Interviewer: The target is 4'-phosphopantetheinyl transferase from Bacillales: MCKSGLRLFALKIGQQLSQLEWDAFILNLPDEDCIRLMKYKHWKDRQRHLLGNLVVRWTIRRFTDEQQPVQFARNKAGRPYLIGSDSWNGDFNLSHSGDWLVVAFAEKGCVGIDIEKIGELNEEVMAYIMSQAEIKMIHQRPEIDRKCLFYELWTRKESIYKTGLFPNATPKSLDTVQVTNKFQKIYTHSFYVDPEHPVSISWNEGMPPDELTVLDRCLLV

The starting nanobody, numbered sequentially along its chain: EVQLVESGGGVVQPGGSLRLSCAASGFLFKYNHMSWVRQAPGKGPEWVSYITFNGGTTRYADSVKGRFTISRDNSKNTLYLQMNSLRPEDTALYYCAKPLIPGNPDTYDLSSQGTLVTVSS

Backbone model:
Amino acid sequence: MCKSGLRLFALKIGQQLSQLEWDAFILNLPDEDCIRLMKYKHWKDRQRHLLGNLVVRWTIRRFTDEQQPVQFARNKAGRPYLIGSDSWNGDFNLSHSGDWLVVAFAEKGCVGIDIEKIGELNEEVMAYIMSQAEIKMIHQRPEIDRKCLFYELWTRKESIYKTGLFPNATPKSLDTVQVTNKFQKIYTHSFYVDPEHPVSISWNEGMPPDELTVLDRCLLV
Amino acid sequence: EVQLVESGGGVVQPGGSLRLSCAASGFLFKYNHMSWVRQAPGKGPEWVSYITFNGGTTRYADSVKGRFTISRDNSKNTLYLQMNSLRPEDTALYYCAKPLIPGNPDTYDLSSQGTLVTVSS
Repeated sequence: MCKSGLRLFALKIGQQLSQLEWDAFILNLPDEDCIRLMKYKHWKDRQRHLLGNLVVRWTIRRFTDEQQPVQFARNKAGRPYLIGSDSWNGDFNLSHSGDWLVVAFAEKGCVGIDIEKIGELNEEVMAYIMSQAEIKMIHQRPEIDRKCLFYELWTRKESIYKTGLFPNATPKSLDTVQVTNKFQKIYTHSFYVDPEHPVSISWNEGMPPDELTVLDRCLLV
Repeated sequence: EVQLVESGGGVVQPGGSLRLSCAASGFLFKYNHMSWVRQAPGKGPEWVSYITFNGGTTRYADSVKGRFTISRDNSKNTLYLQMNSLRPEDTALYYCAKPLIPGNPDTYDLSSQGTLVTVSS
């Protein structure tokens, strides 16, 4: 079905779910996951995590031969991964910012995805996380364009980190200008889902993504 | 397979017009910024114009402002460059390209082969 071996999904978080809608979405969710969701105090964080969980479960059910109920664990950084599967050995990763949730699903190898809403550009933060080459690239742009480029580079760094291939890397060491020599064979693509949300995806196996599927959250019930 | 295929080049007299097209396939065209680049004989590549993924922002090199118009049709996965009031110094190989980093016009991770535009009397 997917020619690249990578599947990309994007979904709007949307308005707060009513109680009836919420009840429908959690009907088949394991109790442990429901308990974890209720720890988020703000409704938007809770809804983002619910919808992310459901997109991953929907994707696994639709595109893999996995027959057992999906179980997740989380690493120290909070990144979810699948446990207990004998039929699927791929990877998935997800990110949310603003009204968007993005999910990447890889049939083989590792994948990382990151989305950021464009916000303020802080010179002290930039000095902390960007390499000198990246800082130079940003400063060569007209000031009005620097915010976008900063967040584009940030999503690239985060997507590389989230592959899990570089567990001890610092933000500065994940230099997106010079990455190919330091990060083995890893590929990164960047794009926009809307004018305020750059996205980057990084992966180590297969062809670049050729399709982004924008889902309606109603498909997840 | 990832492809960028351009067309519309040719020979035109000074003051004339041409419209270049670039058909894209195999990548997320409608979510990516796109650029036109040209290379004159004996010179390095020169950025000409870019357009954001949704067409909301366009930028032009000073040498072509007011004469060239970049546009896109995301339903057809096609990028366009309308070139008016052509001058002999516009003679170059023109190609379309996808920036490696959307906000950095200096590097590309995909480009077409190019179509020759010759402006001469």

Designer: All structures and mutation effects here are computed predictions, not measurements.

Interviewer: State whether R59→G in the binder is favourable or unfavourable for binding.

Designer: Strongly unfavourable, by prediction. R59 forms a salt bridge with target D145. Glycine has no side chain to pair with that carboxylate, and the candidate has no reliable pose, suggesting that the charge pair helps anchor the binder. The starting design remains our template.

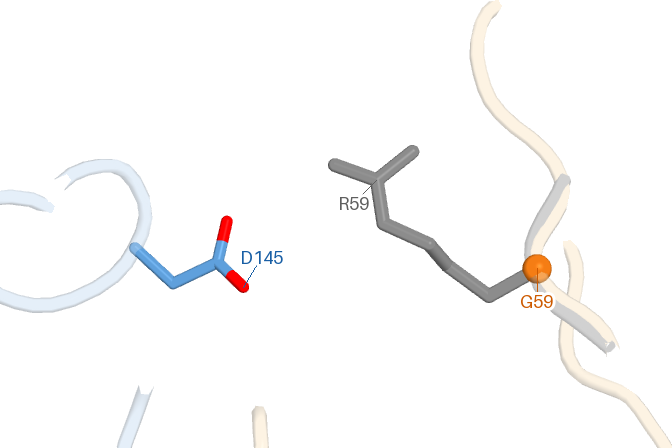
R59→G near target D145, overlaid on the template's pose, with the old residue gray, the new orange and the target blue. Here and below, any dashes link polar atoms that lie close in one sampled model; the text goes by what most predictions agree on, which may be fewer bonds.

Interviewer: Is H33→Y/F53→K expected to increase affinity?

Designer: No; a large decrease is expected. Both original residues rest against target Y192, and F53 also covers target D194 and P195. The candidate cannot be placed with confidence. Tyrosine may crowd the site, or lysine may replace a flat ring poorly, but their effects cannot be separated.

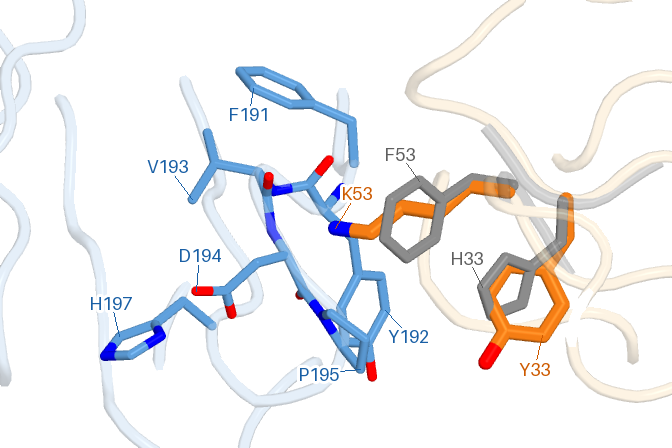
H33→Y/F53→K overlaid on the template's pose, near target Y192, D194 and P195.

Interviewer: If we introduce Y31→I, should we expect the binder to improve?

Designer: No, expect a steep decline. Y31 lies against target F191 and L212, while its backbone hydrogen-bonds to that of target Y192. With isoleucine, no convincing pose emerges. A side chain that branches so near the backbone may fit this close pairing badly.

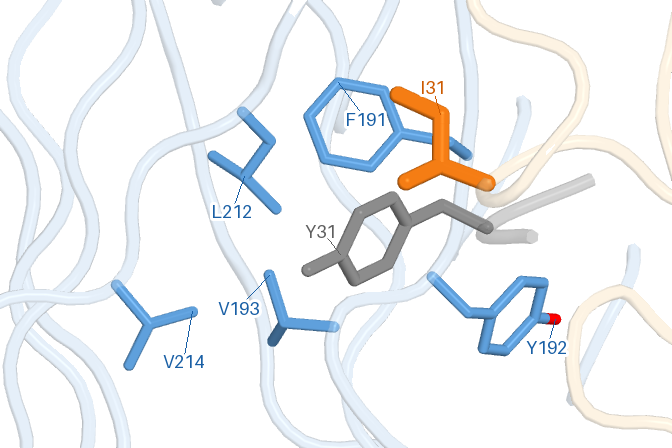
Y31→I beside target F191, Y192 and L212.

Interviewer: Up, down or flat: how does Y31→N/L100→E affect binding?

Designer: Up, in the prediction, and this becomes the template. N31 gives up target L212 but keeps the F191 contact and backbone pairing, and adds a hydrogen bond to the backbone of target Y192. E100 retains leucine's backbone hydrogen bond to target R156 and adds a salt bridge with it. This candidate alone cannot tell us which mutation matters.

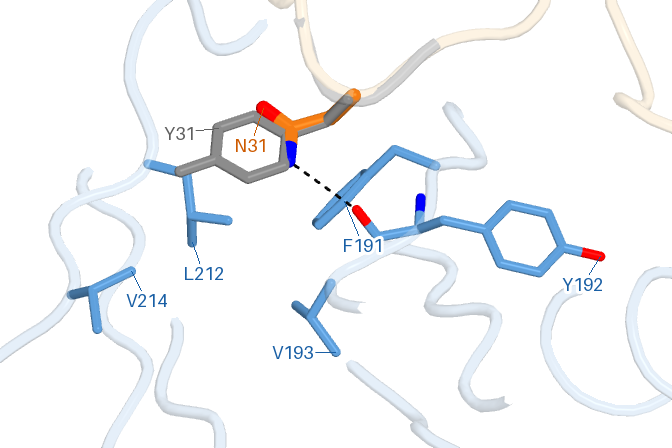
Y31→N beside target F191, Y192 and L212.

Interviewer: Say whether F27→W raises binding.

Designer: It doesn't; predicted binding is flat. F27 only grazes target P209 and D210. Tryptophan grazes just D210, while binder L28 loses its contact with that residue. The larger ring seems to find nothing useful at this edge, so the template keeps F27.

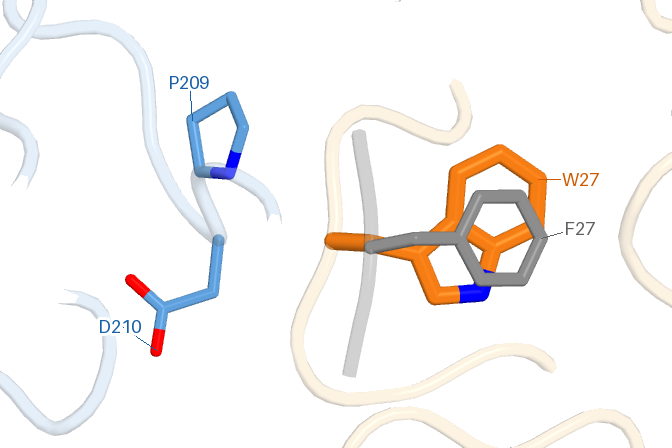
F27→W near target P209 and D210.

Interviewer: How does N32→D look for binding?

Designer: Poor; modelled binding deteriorates sharply. N32 only brushes target S190 and F191, yet aspartate leaves the binder without a dependable pose. The two side chains are similar in size, so the trouble may be a negative charge with no partner to offset it.

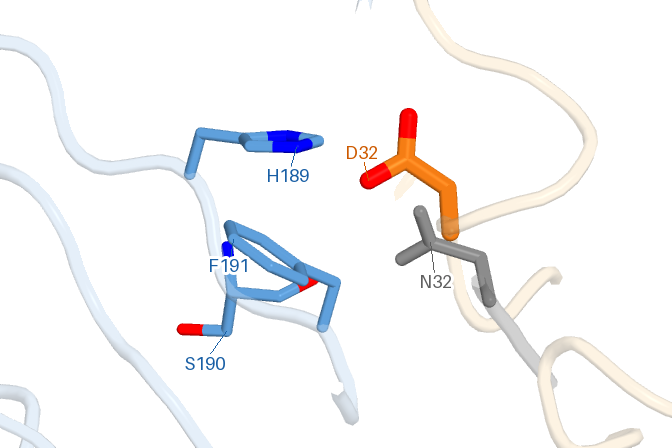
N32→D near target H189, S190 and F191.

Interviewer: Is N32→S favourable or unfavourable?

Designer: Favourable, the prediction says, and S32 joins the template. Serine makes the same light contact with target S190 and F191, so the contacts do not explain the gain. A smaller, neutral side chain may simply sit more comfortably here.

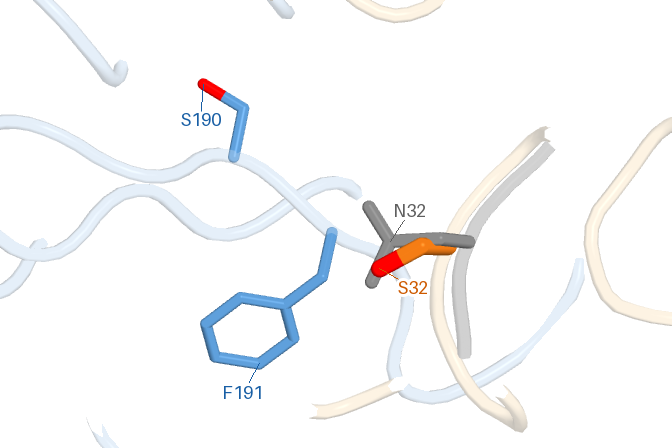
N32→S near target S190 and F191.

Interviewer: Is K98→Y expected to increase affinity?

Designer: No; a large drop is expected. K98 skims target H189 and S190, whereas tyrosine presses against H189. Binder S32 gains a hydrogen bond to that histidine, and binder I101 reaches target T176 and V177. However, I101 loses target R156, and binder P102 loses target E152 and S190. The new contacts apparently cannot compensate for unsettling this loop.

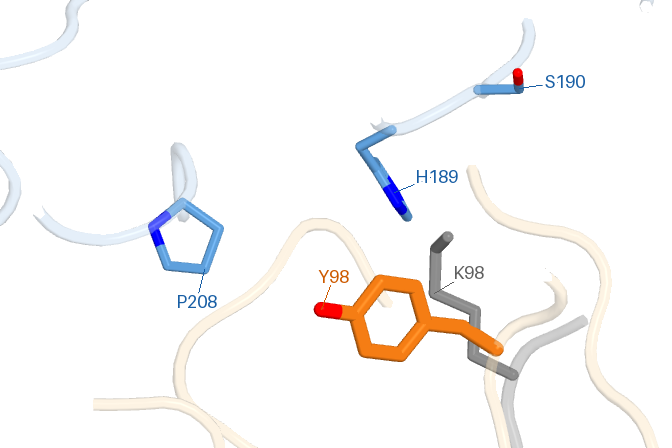
K98→Y near target H189, S190 and P208.

Interviewer: If we introduce K98→S, should we expect improvement?

Designer: No, expect a decline, though a milder one than with tyrosine. Serine keeps only a faint contact with target H189, and the pose shifts. Binder S32 again bonds to H189, but binder I101 loses target R156, and binder P102 loses target S190 and Y192. Both replacements disturb the same loop, so K98 may help position it despite making little contact itself. It stays.

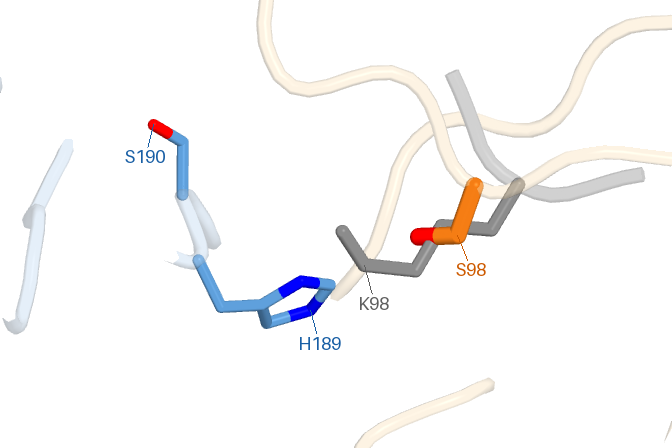
K98→S near target H189 and S190.

Interviewer: Up, down or flat for G103→S?

Designer: Up, as computed, and the template takes S103. Glycine offers only a backbone hydrogen bond to target E152. Serine keeps it and adds another hydrogen bond to E152, a backbone bond to target R141 and packing against target L149. Its small hydroxyl side chain seems well suited to the carboxylate on this helix.

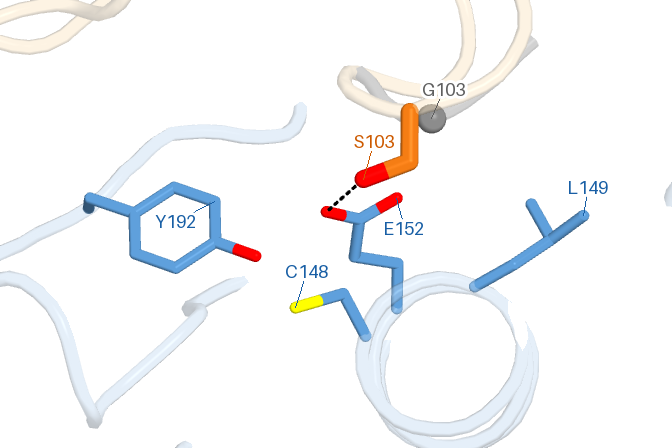
G103→S beside target C148, L149, E152 and Y192.

Interviewer: Say whether G26→M/P102→F raises binding.

Designer: It doesn't; it greatly lowers predicted binding. Methionine, like glycine, hardly meets target P208, P209 and D210. P102 nestles against target E152, S190 and Y192; phenylalanine leaves the last two, reaches target D145 and makes a backbone hydrogen bond to E152. Binder K98 and E100 gain contacts, but binder S103 loses its hold on target L149 and E152. That casts suspicion on replacing the compact, rigid proline, although neither mutation appears alone.

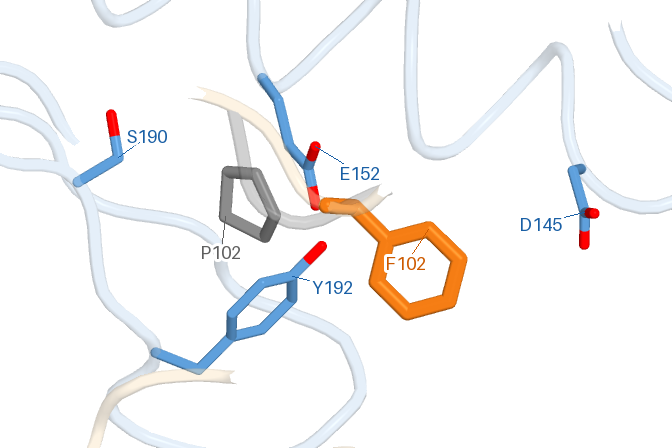
P102→F among target D145, E152, S190 and Y192.

Interviewer: How does L28→V look for binding?

Designer: Poor; predicted binding falls a long way. L28 spans target F191, P209, D210, E211 and L212, while valine reaches only E211 and L212. Both are hydrophobic, so this patch probably needs leucine's extra length. The template keeps L28.

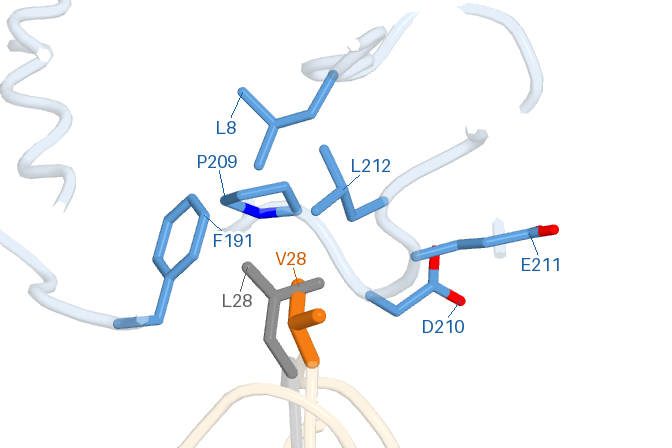
L28→V among target F191, P209, D210, E211 and L212.

Interviewer: State whether E100→L is favourable or unfavourable.

Designer: Neither; it looks neutral in the prediction, so E100 stays. Leucine preserves the backbone hydrogen bond to target R156 and trades the salt bridge for packing against that arginine. Since this reverses half of Y31→N/L100→E at no clear cost, N31 probably supplies that pair's gain, though the template now differs elsewhere too.

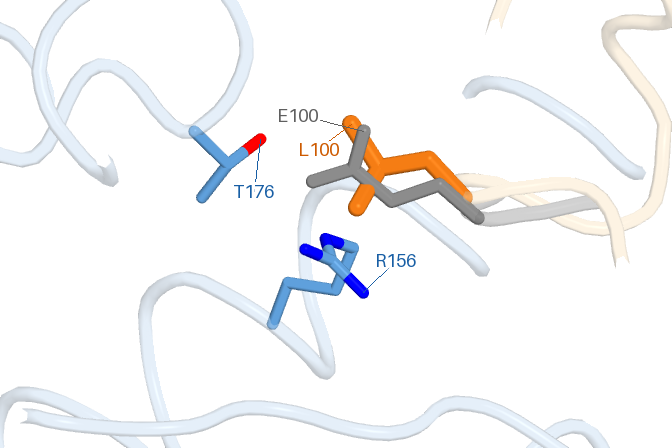
E100→L near target R156 and T176.

Interviewer: Is G26→Y/F53→D expected to increase affinity?

Designer: No; a severe decrease is expected, with no trustworthy pose. G26 sits at the fringe, by target P208 to D210. Aspartate removes the F53 ring from target Y192, D194 and P195, and might repel D194. Both candidates replacing F53 fare badly, but each carries another mutation, so its importance remains an inference.

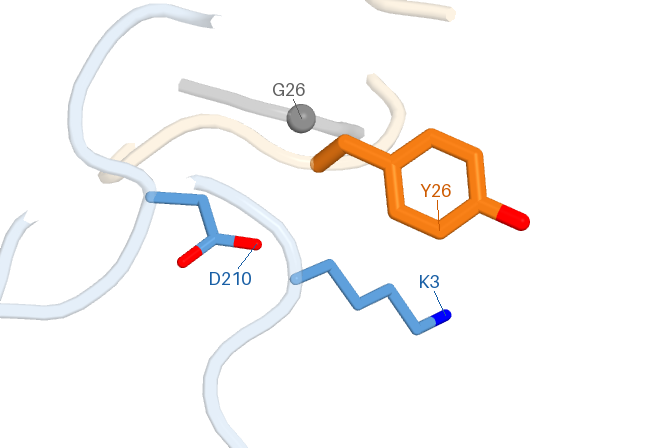
G26→Y overlaid on the template's pose, near target K3 and D210.

Interviewer: Which candidate ranks highest overall?

Designer: The one carrying Y31→N/N32→S/L100→E/G103→S. It has a confidently modelled interface and is predicted to bind far better than the starting design.

Its sequence: EVQLVESGGGVVQPGGSLRLSCAASGFLFKNSHMSWVRQAPGKGPEWVSYITFNGGTTRYADSVKGRFTISRDNSKNTLYLQMNSLRPEDTALYYCAKPEIPSNPDTYDLSSQGTLVTVSS

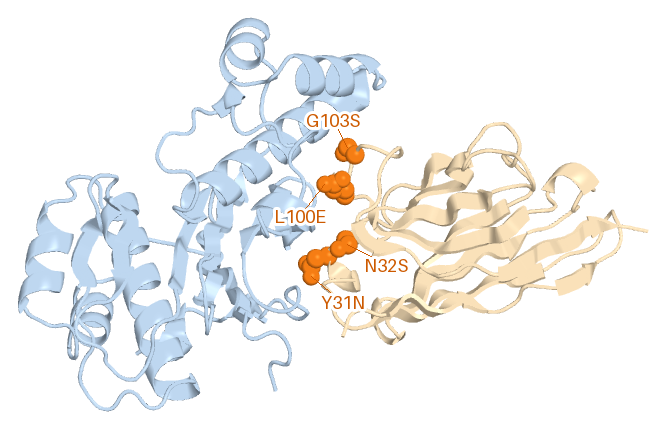
The final complex, with the target pale blue, the binder pale orange and the side chains that differ from the start as orange spheres.

Interviewer: What does this target want from a binder?

Designer: Along the target's strand around F191 and Y192, the predictions favour a hydrogen-bonding asparagine at binder position 31 and a small, neutral serine at 32, with the rings of H33 and F53 retained. Binder position 28 needs leucine's reach to connect that strand with the target's loop from P209 to L212.

Against the helices, they favour binder R59 paired with target D145, and binder S103 bonded to target E152. Binder I101 supplies hydrophobic packing against target M137, L153 and R156, while binder P102 bridges helix and strand, both apparently supported by K98. Binder position 100 accepts glutamate or leucine, and 27 accepts phenylalanine or tryptophan.

In the binder, the predictions discourage isoleucine at 31, aspartate at 32, shortening L28, and replacing R59 or K98. With less certainty, they also argue against a charge at 53 or a bulky ring at 102. New contacts seem of little value when they cost the binder's loop from 101 to 103 its existing hold.